Client: The target is the CRISPR type III-B/RAMP module-associated protein Cmr5, from Bacillaceae.

Target sequence: MKSLDAHYANIALQSIQELEKSDEAFKTSFGSLCHQFPSMVRLNGLRLTVAFYESKKENTAHARYLAGLKAALGVSISANDIPERGAEYRRMTEQALRASIWFKRYAEAILKCSPTSEPVREGDV

Starting minibinder: VNVSSISAETLIDLIFLLMRKTKDKENIEKLNSAAIQATEIEDEDEDDEDEEEDEEVREKVKKLIKSFIKSNGDDFSELIFSLS

Predicted structure:
Amino acid sequence: MKSLDAHYANIALQSIQELEKSDEAFKTSFGSLCHQFPSMVRLNGLRLTVAFYESKKENTAHARYLAGLKAALGVSISANDIPERGAEYRRMTEQALRASIWFKRYAEAILKCSPTSEPVREGDV
Amino acid sequence: VNVSSISAETLIDLIFLLMRKTKDKENIEKLNSAAIQATEIEDEDEDDEDEEEDEEVREKVKKLIKSFIKSNGDDFSELIFSLS
Repeated sequence: MKSLDAHYANIALQSIQELEKSDEAFKTSFGSLCHQFPSMVRLNGLRLTVAFYESKKENTAHARYLAGLKAALGVSISANDIPERGAEYRRMTEQALRASIWFKRYAEAILKCSPTSEPVREGDV
Repeated sequence: VNVSSISAETLIDLIFLLMRKTKDKENIEKLNSAAIQATEIEDEDEDDEDEEEDEEVREKVKKLIKSFIKSNGDDFSELIFSLS
């Protein structure tokens, strides 16, 4: 079995590179989700975090993030498919957190996203 | 405070800091390759044999980081010192 980090890094990089042609609003949203996901998992658990992201399906940054995470973990990450408790749930949670660090790293480095958004010029701010 | 051994996580953090500062795709690929190599340093299986292989990888990654910092100016001089 090869390094899990190398696998996660490759998938995360691919996901970020596919977004480089997207508009700035989408890239900013995706970057924000990369920063938020690990914190939400730590506070609310993996299942609730995934359920929240799933609630915003349809060509959203949330859907794109889940697709990338599913590819990295190699399993379904739908809220209904995630074990509720036990060792497998804890392992899946650790794997998701470990993979999410790579998404965060590449979002910061390549998309140039940060926790603090740059203001949008709209004429009245 | 000087540390004779830099953790893999610290090396990866430094690499991503450098990656953020460049827009050159060739440099991004070099830095990414270094980050992937650094992930093999912090293996949960810390046997004596792994430490020897980890040291080789660590030195290779350090060399890449130092080379990149030299090319990009003195803002990173403290990082070079830490890697020594």

Consultant: The structures are computed rather than measured, so every effect on binding is a prediction.

Client: What does I12N do in the binder's first helix?

Consultant: It is predicted to be harmful. Ile12 rests against the target's Trp102 and Arg105, whereas the Asn12 design has no reliable placement on the target. A polar amide probably makes a poor partner for the tryptophan ring and arginine's hydrocarbon stem. Ile12 stays.

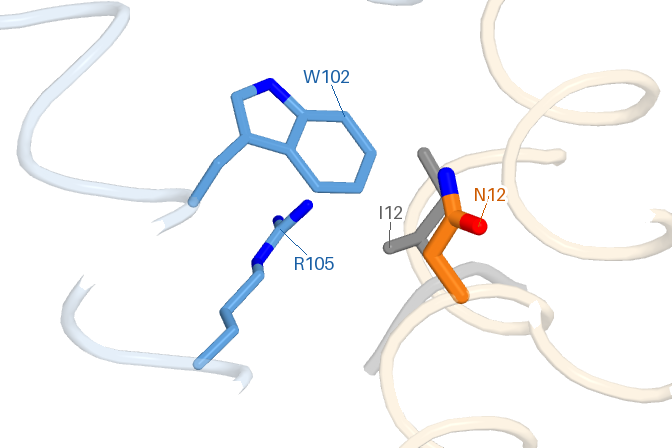
I12N beside target Trp102 and Arg105, with the old side chain gray, the new one orange and target residues blue. Here and below, any dashes link polar atoms that lie close in one sampled model; the text counts only contacts that most of the models share.

Client: And N32H, in the second helix?

Consultant: Predicted binding is stronger. Asn32 touches and hydrogen-bonds to target Tyr106. His32 keeps that bond, adds one to target Asn10, and lies against Ala9, Asn10 and Leu13. The ring seems to supply extra surface while preserving polar contact. This becomes the best design so far.

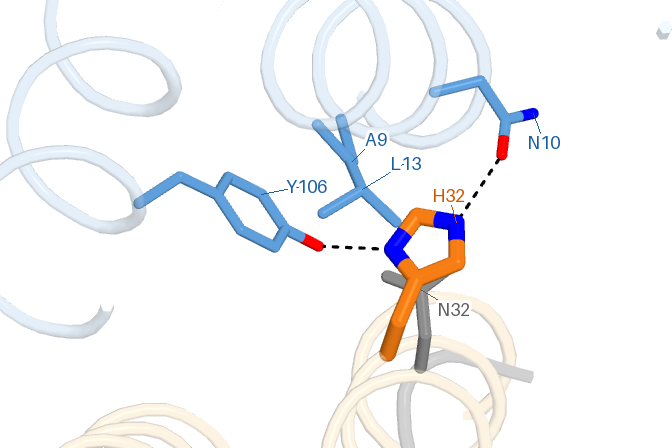
N32H with target Ala9, Asn10, Leu13 and Tyr106.

Client: What about adding D24Y/E29Q/A35K/E40V?

Consultant: That design is predicted to bind far worse and is dropped. Beforehand, binder Glu29 hydrogen-bonds to target Gln17, Ala35 grazes target Trp102 and Tyr106, and the other two positions lack lasting contacts. Afterward, no dependable binding arrangement emerges. Lysine may crowd those aromatic rings, but its effect is not isolated.

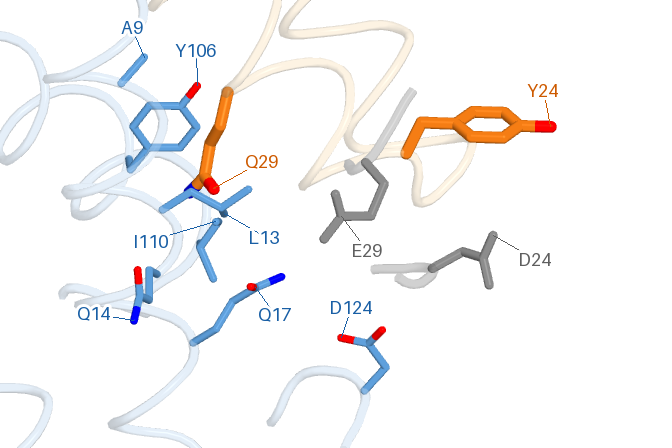
E29Q and D24Y laid onto the earlier pose, with target residues including Leu13, Gln17 and Ile110.

Client: How does E40H fare alone?

Consultant: Predicted affinity is about the same. Glu40, in the second helix, has no regular partner, while His40 leans on target Lys2. The added contact brings no evident benefit, so Glu40 remains.

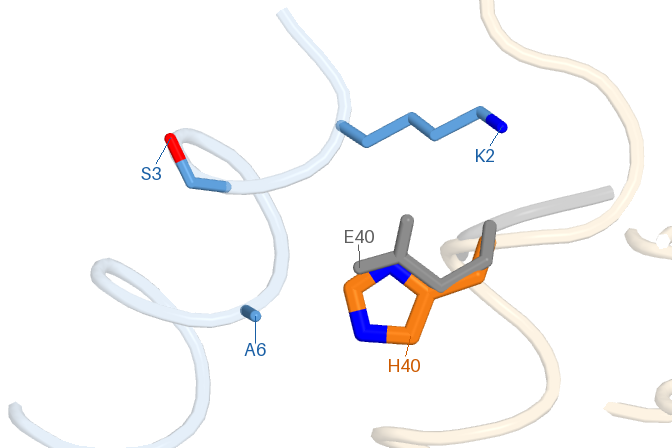
E40H near target Lys2, Ser3 and Ala6.

Client: What happens with I12L?

Consultant: It is predicted to be harmless, though it is not adopted. Leu12 retains the contact with target Trp102 and loses the one with Arg105. Compared with asparagine, this suggests that nonpolar character matters more here than exact shape.

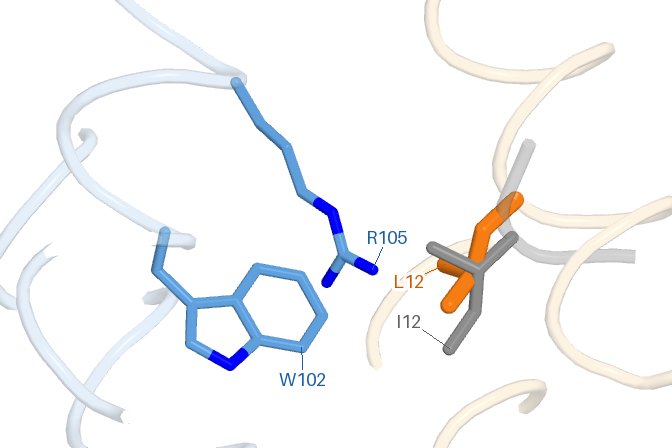
I12L beside target Trp102 and Arg105.

Client: And S5N/E26K/E29Q/E55K?

Consultant: Predicted binding is essentially unchanged, and the set is not kept. Binder position 29 trades its hydrogen bond to target Gln17 for a faint contact with Leu13, so that bond appears dispensable. The other positions have no sustained contact before or after.

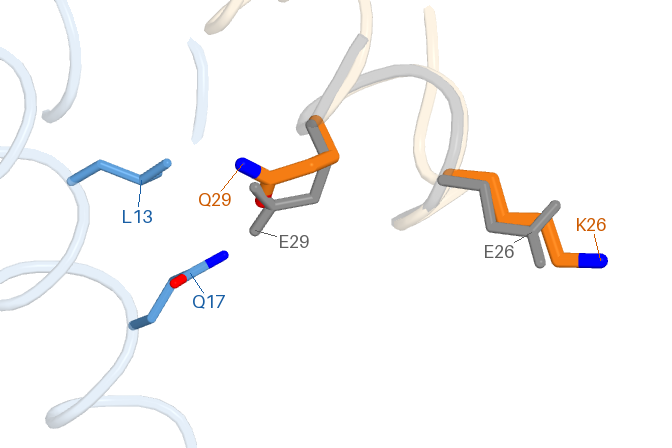
E29Q and E26K with target Leu13 and Gln17.

Client: What about E26K/E29Q/T39A/E44R, all in the second helix?

Consultant: The calculation favors it, making it the best design so far. Ala39 sits against target Asp5 and Trp102, as threonine does, but the binder shifts: Ile36 gains target Ala9 and Ile12 loses Trp102. Gln29 only skims the target, and positions 26 and 44 remain unengaged. The smaller alanine may let the helix settle differently, though no mutation earns sole credit.

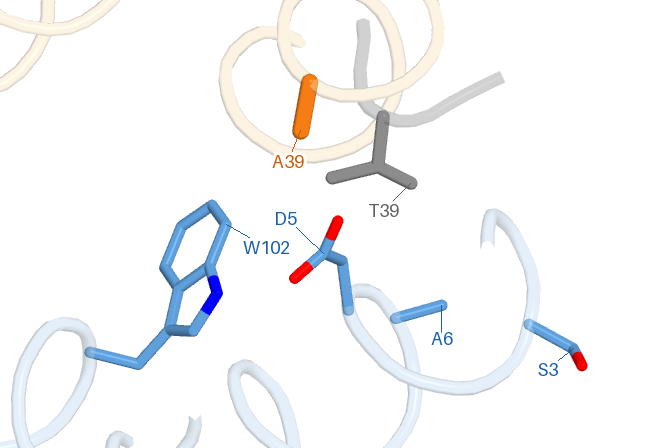
T39A among target Ser3, Asp5, Ala6 and Trp102.

Client: What does E42K/D43R/D47A/I69A do on top of that?

Consultant: Predicted affinity is higher, and all four carry forward. Unlike Asp43, Arg43 forms a salt bridge with target Asp5 and lies against Arg98, despite their like charges. The binder moves, bringing its Glu40 against target Ser3. The other mutated positions make no lasting contact. Reversing the charge near Asp5 is a plausible explanation, but it is not tested alone.

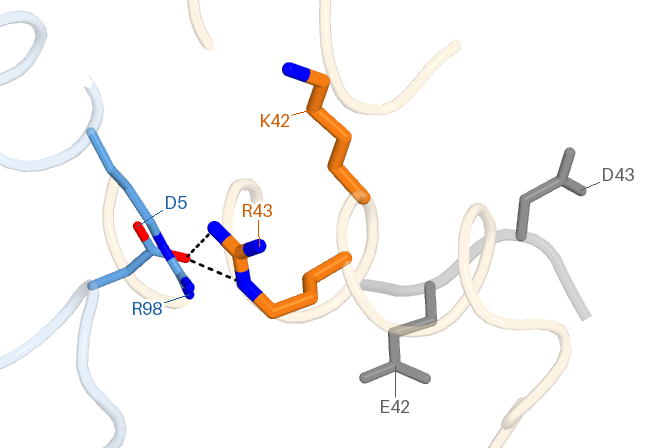
D43R and E42K near target Asp5 and Arg98, with the old binder laid onto the new pose.

Client: And K25R?

Consultant: It is predicted to bind about equally well. Either residue, early in the second helix, forms a salt bridge with target Glu20. Arginine also reaches target Gln17 without apparent gain, so Lys25 stays.

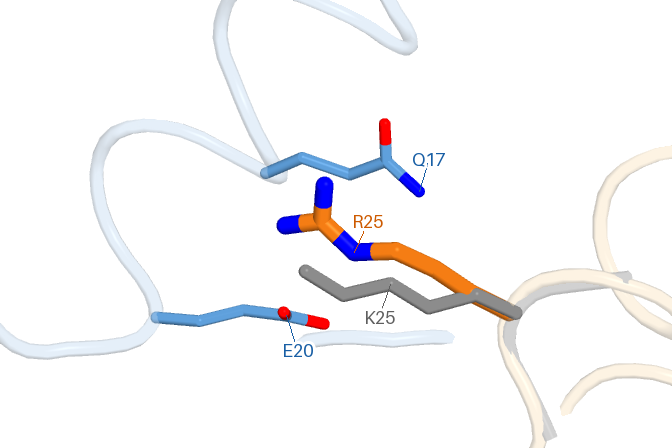
K25R beside target Gln17 and Glu20.

Client: What about V1Q, at the binder's amino terminus?

Consultant: It is predicted to be helpful and joins the best design so far. Neither residue holds a contact with the target, so the contacts do not explain this result.

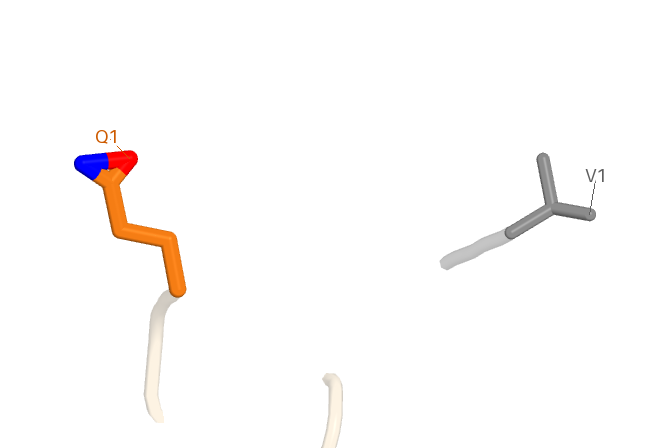
V1Q with the old binder laid onto the new pose and no target residue close enough to draw.

Client: How does I12T/I28S/R43H fare?

Consultant: Predicted binding is far weaker, so it is discarded. In a shifted pose, Thr12 only brushes target Arg105, and Ser28 loses isoleucine's light contacts with target Leu13, Gln17 and Ile110. His43 hydrogen-bonds to target Arg98 instead of resting against it. Making two nonpolar side chains polar may be costly, but the three effects cannot be separated.

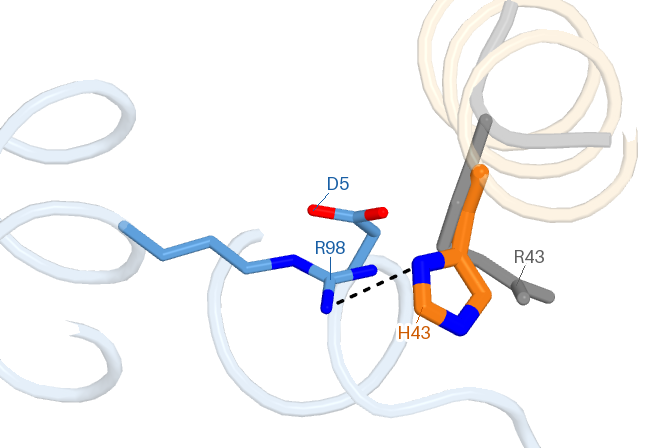
R43H near target Asp5 and Arg98.

Client: And I12V/L17M/R43K?

Consultant: The calculation disfavors it, and it is not kept. Val12 still meets target Arg105, and binder position 17 stays out of contact. Lys43 loses arginine's packing against target Arg98 while remaining near its positive charge, possibly leaving repulsion with less to offset it.

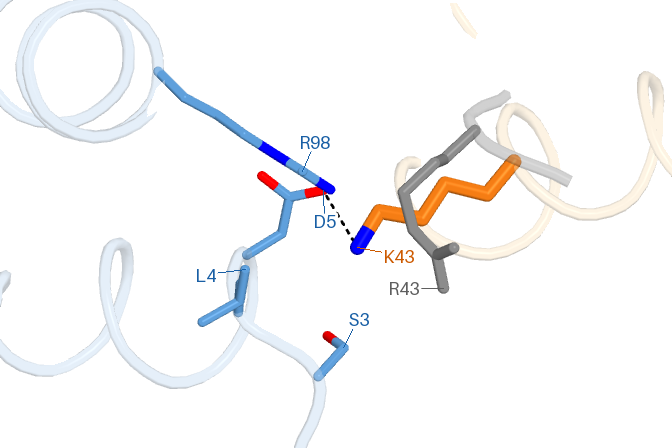
R43K with target Ser3, Leu4, Asp5 and Arg98.

Client: What does I12V do by itself?

Consultant: It is predicted to be harmless. Its contact with target Arg105 is lighter, while salt bridges appear from binder Lys25 to target Glu20 and from Arg43 to target Asp5. This points toward R43K, L17M or the combination as the previous design's problem. Without a gain, the mutation is not adopted here.

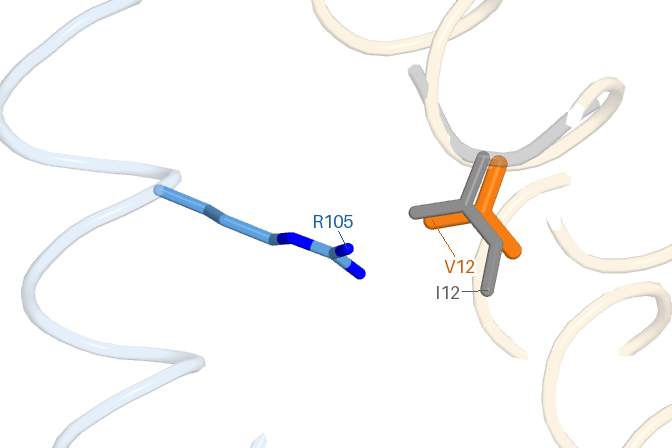
I12V beside target Arg105.

Client: What about R20Y/K25Y/A39L/R43K?

Consultant: Predicted affinity is lower, and the set is dropped. In the first helix, Tyr20 keeps contacts with target Ala109 and Lys112 but lacks arginine's hydrogen bond to the Glu108 backbone. Tyr25 grazes target Glu20, Leu39 keeps alanine's partners, and Lys43 moves from target Arg98 to Ser3. As the binder shifts, it gains some contacts, but Ala35 leaves target Trp102 and Ile36 leaves Ala9. Extra bulk at 39 might displace the helix, though the cause is unresolved.

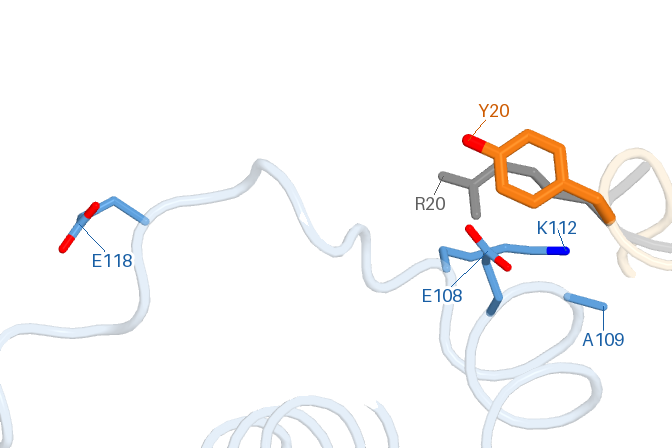
R20Y with target Glu108, Ala109 and Lys112.

Client: And L17E/D24S/E53Y/D75S?

Consultant: It is predicted to bind worse and is set aside. None of these positions engages the target before or after, so any explanation is indirect. Binder Glu40 loses its hydrogen bond and packing with target Ser3, which may matter, although Lys25 regains its salt bridge with target Glu20.

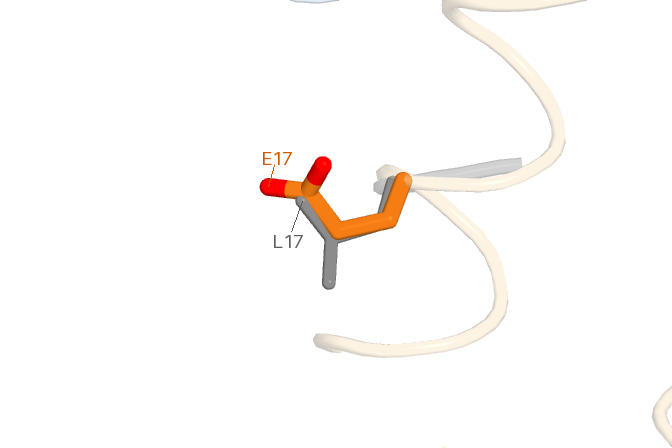
L17E with the old binder laid onto the new pose and no target residue within drawing distance.

Client: How does E9Q/I12V/D24S fare?

Consultant: Predicted binding is stronger, giving a new best design so far. Unlike Glu9, Gln9 lightly touches target Arg105, Asp124 and Val125. Position 12 switches from target Arg105 to Val125, and loop position 24 remains unengaged. The shifted binder gains salt bridges from Asp13 to target Arg105 and Lys25 to Glu20, while Lys42 hydrogen-bonds to the target's Asp124 backbone. Engaging the target's tail may help. Since I12V alone is neutral and D24S also occurs in a disfavored design, E9Q is a candidate, but an unproven one.

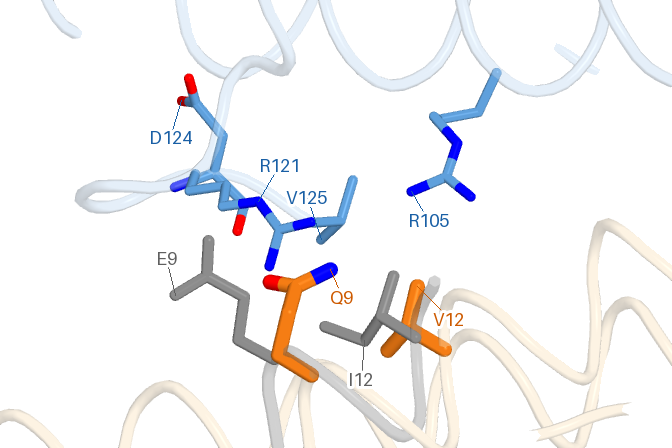
E9Q and I12V with target Arg105, Arg121, Asp124 and Val125.

Client: What does E46S do in the second helix?

Consultant: It is predicted to be very harmful, so Glu46 stays. Glutamate only brushes target Gly123, and serine makes no lasting contact. Yet binder Val12 also loses target Val125, and Lys42 and Arg43 lose hydrogen bonds to the target backbone at Asp124 and Gly123. Glu46 may indirectly help hold that tail in place.

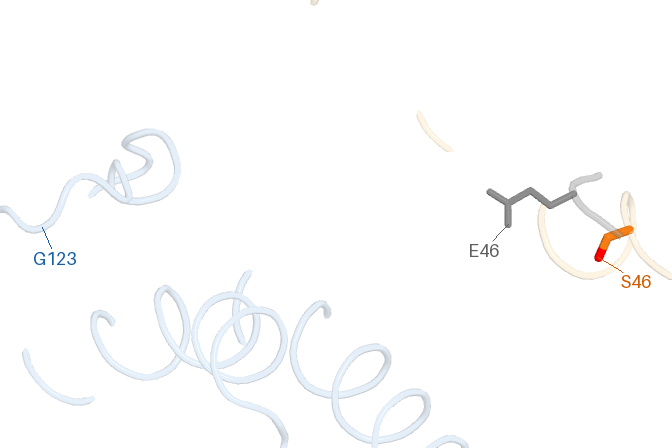
E46S near target Gly123.

Client: And F16S/M19L/E40H?

Consultant: The calculation strongly disfavors it, and it is discarded. In the first helix, Phe16 covers target Trp102, Arg105 and Tyr106, while Ser16 offers only a hydrogen bond to Arg105. Leu19 keeps target Tyr106 but loses methionine's reach to Ala109 and Ile110. His40 touches target Ser3 without glutamate's hydrogen bond, and contacts with the target's tail disappear too. Lost nonpolar coverage is a likely cause, though no mutation is isolated here.

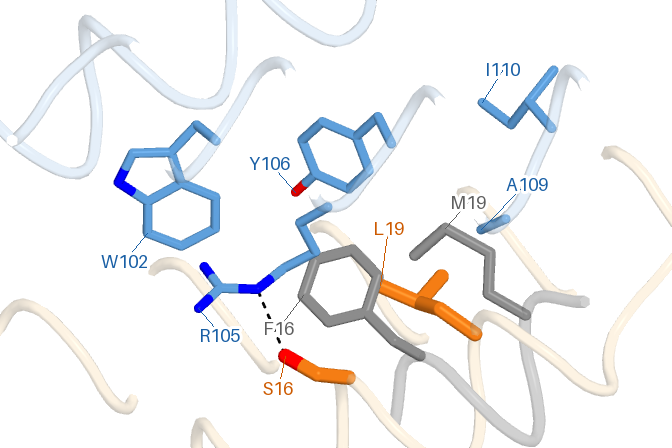
M19L and F16S with target Trp102, Arg105, Tyr106, Ala109 and Ile110.

Client: Which design is best overall?

Consultant: The one carrying V1Q/E9Q/I12V/D24S/E26K/E29Q/N32H/T39A/E42K/D43R/E44R/D47A/I69A. It is predicted to bind far better than the start, with a confidently modeled interface.

Final sequence: QNVSSISAQTLVDLIFLLMRKTKSKKNIQKLHSAAIQAAEIKRRDEADEDEEEDEEVREKVKKLIKSFAKSNGDDFSELIFSLS

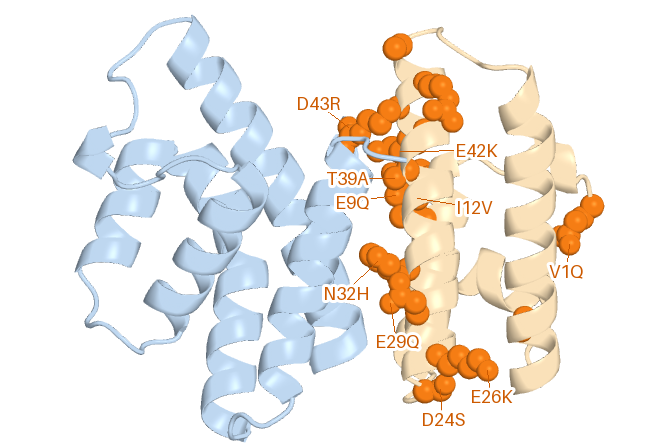
The whole final complex, with the target pale blue, the binder pale orange and side chains that differ from the start as orange spheres.

Client: What does this target want from a binder?

Consultant: The predictions favor nonpolar coverage of target Trp102, Tyr106, Ala109 and Ile110, supplied by binder Phe16 and Met19, with small alanines at 35 and 39. Binder Ile36 covers target Ala6 and Ala9, and position 12 suits isoleucine, leucine or valine. Histidine at 32, bridging target Asn10 and Tyr106, is the clearest individual gain at the interface.

Around that core, the favored design pairs binder Asp13 with target Arg105, Lys25 with Glu20, and Arg43 with Asp5. Binder Arg20 hydrogen-bonds to the target backbone and Glu40 to target Ser3, while Lys42 and Arg43 hold the target's tail, apparently supported by Glu46.

The predictions argue against asparagine at binder position 12 and serine at 46. Less certainly, because these mutations come in groups, they also discourage shrinking Phe16, making Ile28 polar, enlarging Ala35 or Ala39, and replacing Met19, Arg20 or Arg43.